# Side-chain substitutions in a nanobody against V-type proton ATPase subunit F

A phenylalanine sits at the end of the last helix of V-type proton ATPase subunit F from Neurospora crassa, a large aromatic ring just two residues from the end of the chain. It marks the site considered here, where hydrophobic side chains from helices and strands lie alongside polar loops. The binder was a nanobody (VHH), and each mutant was made from the running best and compared with it.

Target sequence: MATSQADARDRQFLAVIGDEDSVTGLLLAGIGHVTAPPDSQKNFLVVDNKTDNAAIEAAFDRFTTERKDIGIVLINQHIADRIRHRVDTHTAAFPTVLEIPSKDHPYDPEKDSVLRRVRRLFGE

Starting nanobody: QLQLVESGGGLVQAGGSLRLSCTASGSALAMGWFRQGPGKEREFVAVIIVAVGVTYYVDSVKGRFTISRDNAKNTLYLQMNSLKSEDTAVYYCAAISLPRGLSRYWGKGTRVTVSS

This is the structural model for those sequences.
């Protein structure tokens, strides 16, 4: 069954789960928009050393399952590693989850998973 | 319907440099370069995630190729330095756009030939 046109149009937002530097940089670029009242919800979660894995999983579930208007979720690789089982079991076509490096946690070049996800994005 | 038009291909001596351009007719979430060499399958070269500017490269081009984008002109670039004969290929611009899920778009390609 084809995805309805309303579902496709409704997924125009990006969401971010990341450390303070990553989220701040993306907010300055206009990413992580807050939805309109009365349901004002931030399209981001700032993760620091006090943020437990349950809070990260709850935000991930909110952005991938509860929200119907998010098309892409950006998450720092080192944070995705803390909830790896949840990220790896997300198989829905939308939102697409992309792992990104951070200033203090450079991308692990020995893992080929990001290149595989990028190739999958392009149908390879 | 997103259209991609590549330019900048040509003949260049090994060790030389070349810059490819790709102009997109609309917005994309990700844009990248693929290439297909003689007798080979098409392979990934580089990608940029447009909204955040994050880039990824295949290992064989790291340190030699740079992907970048001019957001105002909707134009993707691939700066290719220290070219090798193995870089000879048709280079394709590719893009990912919403609104109907992952909609994939490909340019017609631009030929790069690296001679000794």
């Amino acid at each position: 069954m084809a995805t309805s046109q309303a579902d496709a149009r409704d997924r125009q937002f990006l969401a971010v789960i990341g450390d303070e530097d990553s989220v701040t940089g993306l907010l300055l670029a206009g990413i992580g928009h807050v939805t309109a009242p009365p349901d004002s919800q931030k399209n981001f979660l700032v993760v620091d050393n006090k943020t437990d894995n349950a809070a990260i999983e709850a935000a991930f579930d909110r952005f991938t399952t509860e929200r119907k208007d998010i098309g892409i979720v950006l998450i720092n690789q080192h944070i995705a590693d803390r909830i790896r089982h949840r990220v790896d079991t997300h198989t829905a076509a939308f939102p697409t989850v992309l792992e990104i490096p951070s200033k203090d946690h450079p991308y692990d070049p020995e893992k080929d998973s990001v290149l595989r996800r990028v190739r999958r994005l392009f149908g390879e | 319907q997103l259209q991609l038009v590549e330019s900048g291909g040509g003949l260049v001596q090994a060790g030389g440099s070349l810059r490819l351009s790709c102009t997109a007719s609309g917005s994309a979430l990700a844009m990248g370069w693929f290439r297909q060499g003689p007798g080979k399958e098409r392979e990934f070269v580089a990608v940029i995630i447009v909204a955040v500017g994050v880039t990824y490269y295949v290992d064989s081009v790291k340190g030699r190729f740079t992907i970048s984008r001019d957001n105002a002109k909707n134009t993707l670039y691939l700066q290719m330095n220290s070219l090798k004969s193995e870089d000879t290929a048709v280079y394709y611009c590719a893009a990912i756009s919403l609104p109907r899920g992952l909609s994939r778009y490909w340019g017609k390609g631009t030929r790069v030939t690296v001679s000794s």

All structures and outcomes below were computed from a model, so they are plausible predictions that no measurement has confirmed. Residues are numbered sequentially along each chain, without an antibody numbering scheme.

## R104V

R104V, in the binder's third complementarity-determining region (CDR3), was predicted to impair binding. It exchanged a long, positively charged side chain for a short, branched hydrophobic one. Neither the starting design nor the mutant could be placed reliably on the target, so no particular contact could account for the loss.

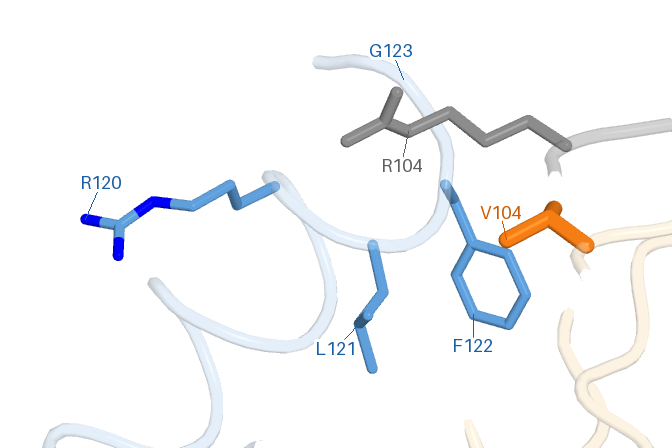
R104V is shown with the old side chain in gray, the new one in orange, and target residues R120, L121, F122 and G123 in blue. Only one of the repeated predictions is pictured each time, with dashes for its possible hydrogen bonds; only those that persist from model to model count as bonds in the text.

## R104L

The R104L mutant was predicted to bind more weakly than the starting design. Leucine reaches farther than valine, but it likewise lacks arginine's charge and side-chain hydrogen-bond donors. The binding geometry remained uncertain, and the substitution was dropped.

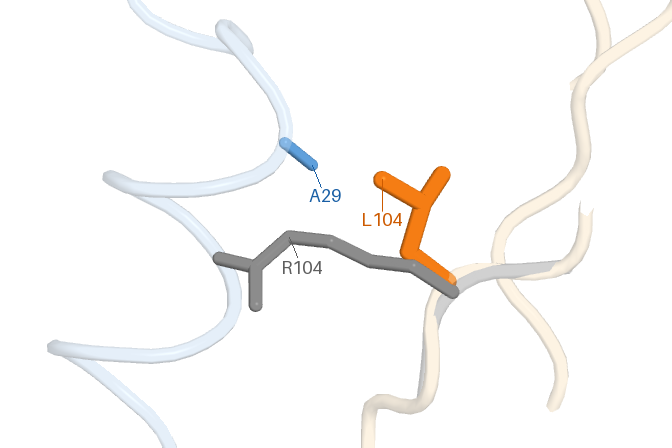
R104L is shown with target residue A29, the old binder overlaid on the new pose.

## I96G

Predicted affinity decreased with I96G, near the start of CDR3. Glycine removes a hydrophobic side chain and loosens the backbone, and either effect could have been costly. Without a dependable pose the two could not be told apart, and the binder kept I96.

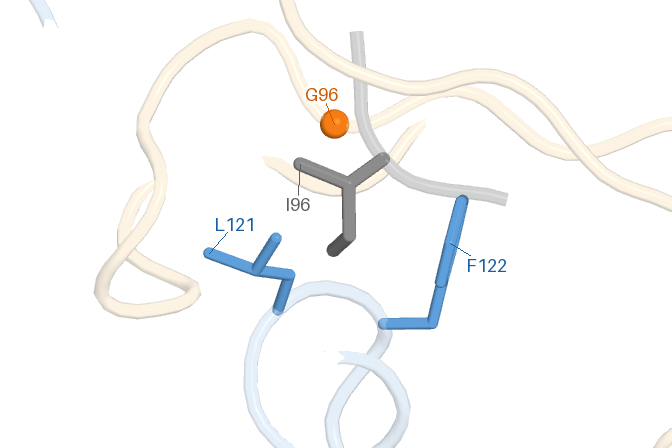
I96G is shown with target residues L121 and F122.

## A94W

With A94W, at the base of CDR3, predicted binding was weaker. A methyl group gave way to the largest aromatic side chain, which may have crowded the nanobody or its interface. No trustworthy pose was available to check this, and alanine stayed.

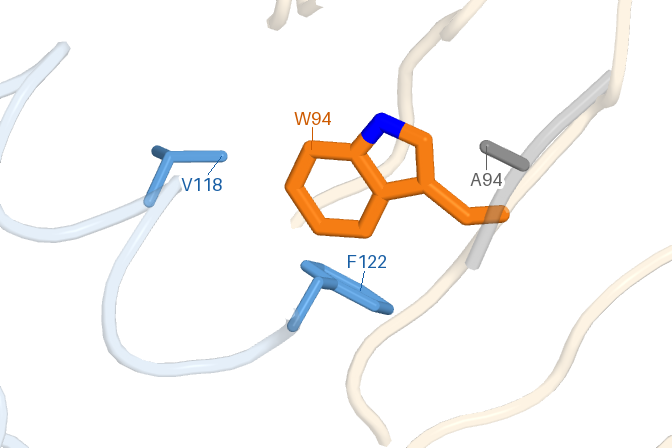
A94W is shown with target residues V118 and F122.

## R104K

R104K reduced predicted binding and was not kept. Lysine preserves the positive charge, so charge alone seemed insufficient here. Arginine's flat guanidinium group can donate hydrogen bonds in arrangements that lysine cannot match, although these complexes were too uncertain to show such bonds.

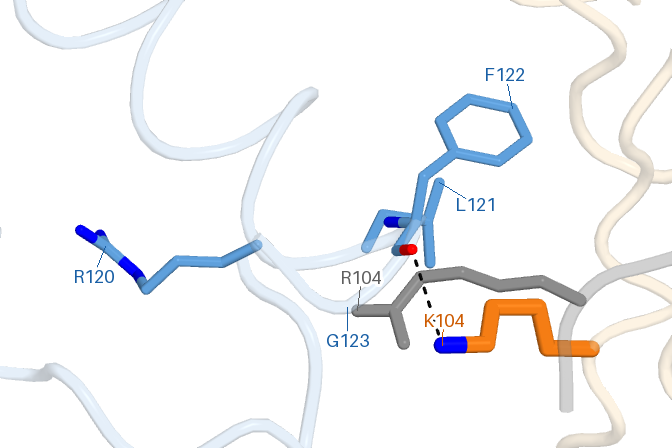
R104K is shown with target residues R120, L121, F122 and G123.

## R104S

R104S was predicted to weaken binding relative to the starting design. Serine can form hydrogen bonds, but only close to its own backbone. The pose was again unresolved, so the idea that this position needed reach as well as polarity rested on chemistry alone.

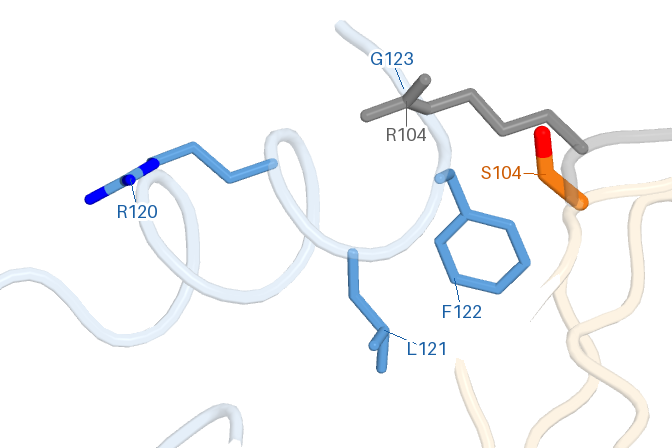
R104S is shown with target residues R120, L121, F122 and G123.

## L98M

Predicted binding was essentially unchanged by L98M in the binder's CDR3. Unlike the starting design, this mutant had a credible pose, with M98 resting against target Q12, F13 and I72. Methionine is a flexible hydrophobic residue of about leucine's size, which may explain the even exchange. A clearer pose did not amount to an advantage, and the starting design remained the running best.

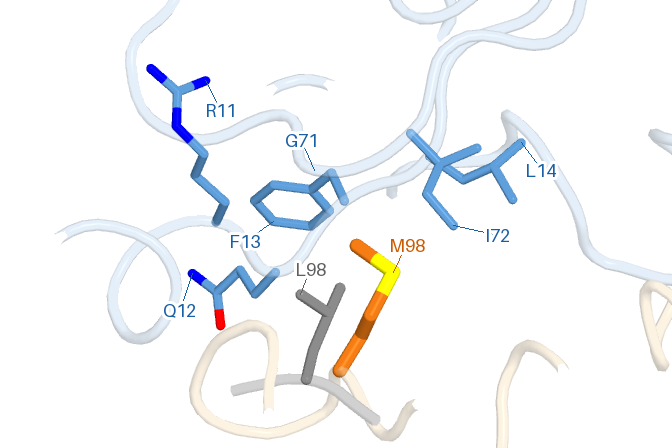
L98M is shown with target residues including Q12, F13, L14 and I72, the old binder overlaid on the new pose.

## R104Y

R104Y lowered predicted affinity. Tyrosine offered a ring and a hydroxyl group, yet it fell short of arginine just as the aliphatic, small polar and basic replacements had. No reliable contacts explained the result, and the binder retained R104.

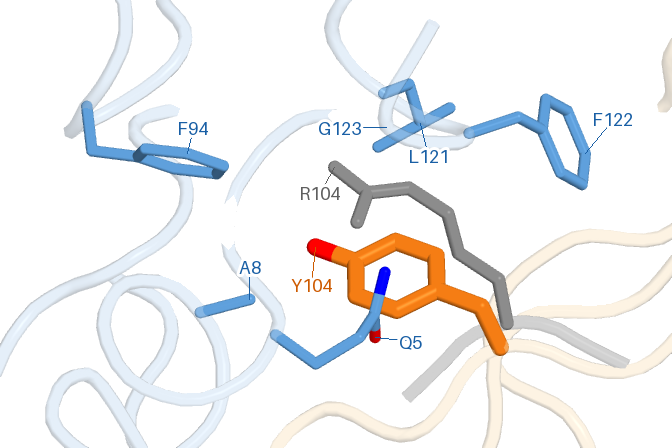
R104Y is shown with target residues including A8, F94, L121 and F122, the old binder overlaid on the new pose.

## R100Q

R100Q, in the middle of CDR3, left predicted binding about the same and was not carried forward. Glutamine removed the charge while remaining polar. Neither design had a well-defined pose, but the outcome suggested that this arginine mattered less than the binder's R104.

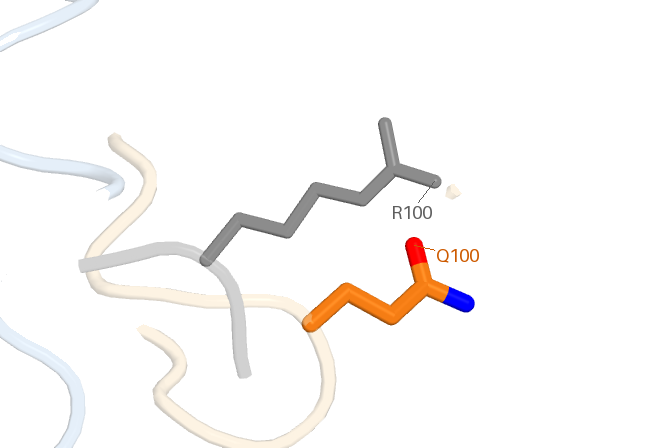
R100Q is shown with the old binder overlaid on the new pose and no target residue near enough to draw.

## R100M

The R100M mutant was predicted to bind about as well as the starting design, which stayed the running best. Its placement was also uncertain. Long side chains at this position thus appeared interchangeable, whether charged, polar or hydrophobic.

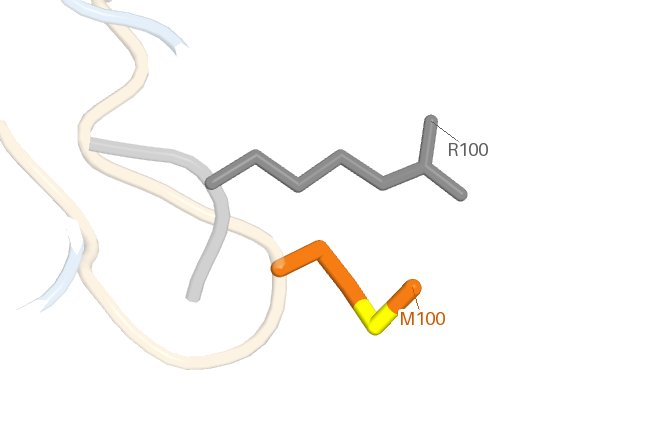
R100M is shown with the old binder overlaid on the new pose and no target residue within drawing range.

## A30L

A30L, in CDR1, was predicted to improve binding greatly. Where the starting design had no settled position, the mutant docked with L30 against target L121, the helix residue beside F122, the target's last phenylalanine. Leucine extends well beyond alanine's methyl group and probably reached a hydrophobic surface that alanine could not cover. Burying two such nonpolar side chains together shields both from water. This mutant became the running best.

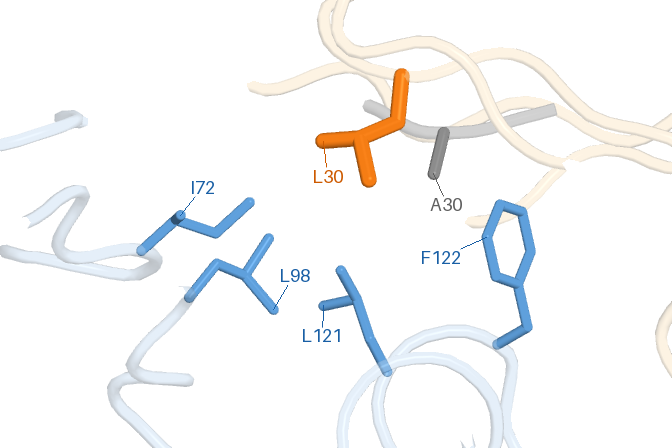
A30L is shown with target residues I72, L98, L121 and F122.

## V52I

Adding V52I in CDR2 increased predicted affinity over A30L alone. Both valine and isoleucine lay against L26 in a target helix, while elsewhere binder I49 lost its contact with target L74. Isoleucine keeps valine's branched shape and adds one carbon, so it may have fitted the same partner more snugly, though the contacts alone did not explain the gain. A30L+V52I became the running best.

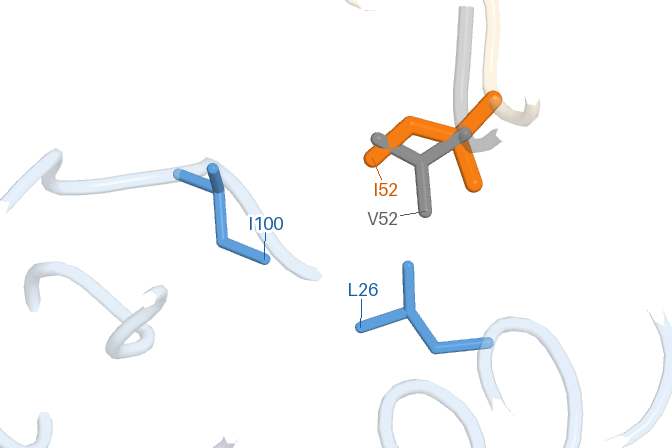
V52I is shown with target residues L26 and I100.

## G101V

G101V, in CDR3, was predicted to impair binding severely. Glycine had only grazed target A8, R9, R11 and Q12, whereas valine pressed against target I72. Contacts also shifted far from the substitution. Binder L30, I52 and Y56 gained contacts with target L98, I100 and L115, respectively, while binder F44, V47 and L98 lost theirs with target V118, F122 and F13.

Glycine allows close approaches and backbone turns that valine resists, so the substitution probably reshaped the loop or displaced the binder. The new hydrophobic contacts evidently did not compensate, and G101 was retained.

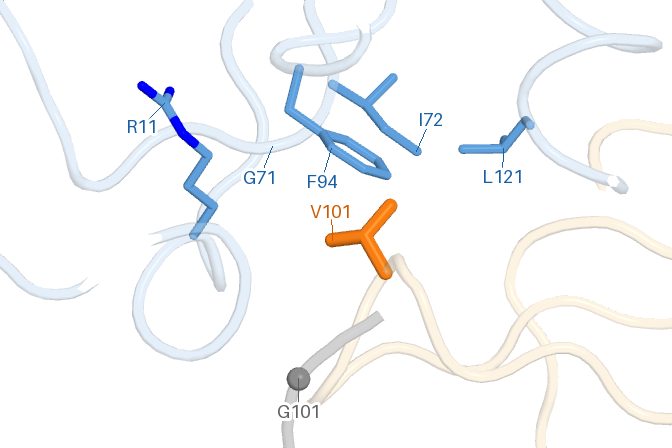
G101V is shown with target residues R11, G71, I72, F94 and L121, the old binder overlaid on the new pose.

## I96V

I96V made no appreciable difference to predicted binding. Valine touched target L121 and F122 just as isoleucine had, suggesting that one carbon was dispensable as long as a branched hydrophobic group remained. That fitted the earlier loss with glycine, which removed the side chain entirely, albeit in the starting design. The running best kept I96.

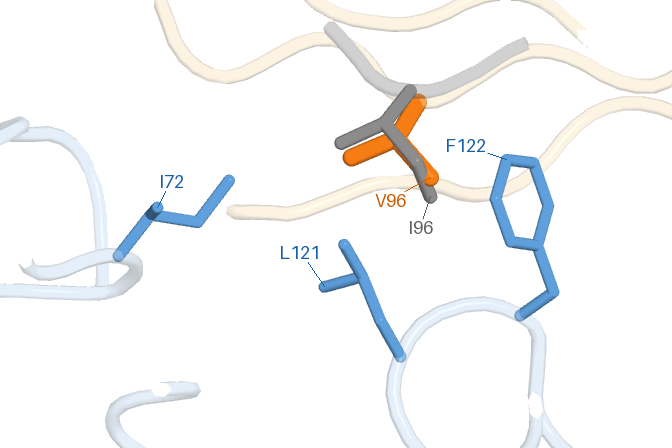
I96V is shown with target residues I72, L121 and F122.

## R100G

With R100G, the nanobody was predicted to bind more tightly. Arginine had made only glancing contact with target R9, and glycine merely brushed target R9 and Q12, so direct contacts offered little explanation.

Glutamine and methionine had been neutral here, which hinted that the benefit came from glycine's small size or backbone freedom more than from losing the charge. Those mutants were made from the starting design, however, so the comparison was imperfect. R100G was carried forward with A30L+V52I.

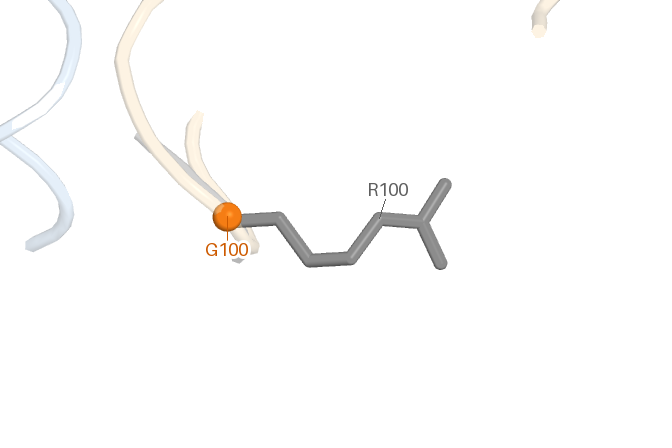
R100G is shown with no target residue close enough to draw.

## Y56W

Predicted affinity held roughly steady with Y56W, just after CDR2. Tyrosine had formed a hydrogen bond to the backbone of target E99 and leaned on target Y107 and V114. Tryptophan lost that bond, kept both packing partners and added target L98 and I100, while binder I49 regained its contact with target L74. Broader hydrophobic contact may have offset the missing hydrogen bond. The running best kept Y56.

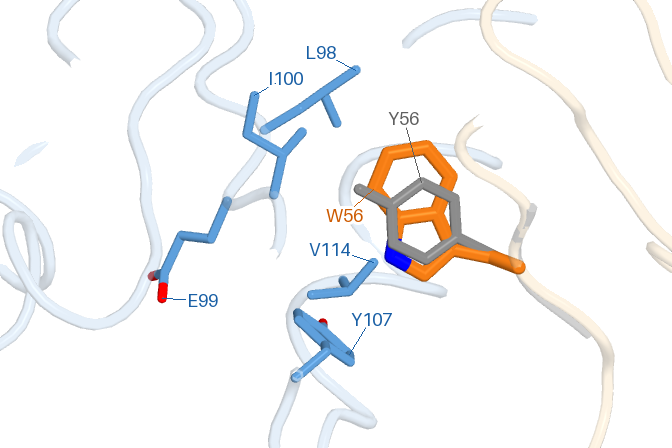
Y56W is shown with target residues L98, E99, I100, Y107 and V114.

## A30L+V52I+R100G

The best design overall was A30L+V52I+R100G, which was predicted to bind far more tightly than the starting nanobody. Its modelled interface was only moderately confident, so individual contacts should be read with some caution.

Final sequence: QLQLVESGGGLVQAGGSLRLSCTASGSALLMGWFRQGPGKEREFVAVIIVAIGVTYYVDSVKGRFTISRDNAKNTLYLQMNSLKSEDTAVYYCAAISLPGGLSRYWGKGTRVTVSS

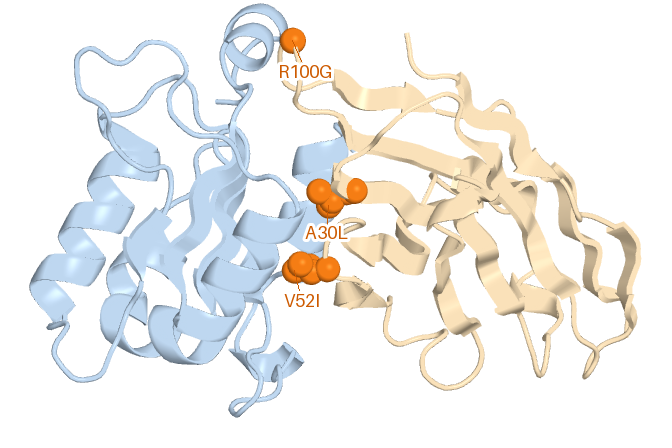
The whole final complex is shown with the target in pale blue, the binder in pale orange and the side chains of A30L+V52I+R100G as orange spheres.

## What this target wants from a binder

The predictions favored hydrophobic coverage of the target's last helix. In the final model, target F122 was surrounded by binder F34, V47, A94, I96, R104 and W106. Binder I96 and L102 met target L121, and binder F44 covered target L115 and V118. Leucine at binder position 30 brought the largest predicted gain and touched target L121 when introduced, although it was not among the main contacts of the final model.

Further nonpolar contacts widened the interface. Binder L29 and L98 shared target L14, binder V54 met target P101, and isoleucine was preferred to valine at binder position 52, opposite target L26. Elsewhere in the binder, the predictions accepted isoleucine or valine at 96, leucine or methionine at 98, and tyrosine or tryptophan at 56.

Polar contacts were directed mostly at the target's backbone. Binder R104 formed hydrogen bonds to the backbone of target R120 and L121, where the end of a helix typically leaves carbonyl groups available. This may explain why every replacement tried there weakened predicted binding. Binder L102 made backbone-to-backbone hydrogen bonds with target A8 and R11, and binder R42 formed a salt bridge with target E124.

The predictions therefore favored a binder with substantial aliphatic side chains at 30 and 52, an aromatic ring at 56, glycines at 100 and 101, and arginine at 104. They disfavored tryptophan in place of the small alanine at 94, loss of the hydrophobic side chain at 96, valine at 101, and even the conservative exchange of arginine for lysine at 104.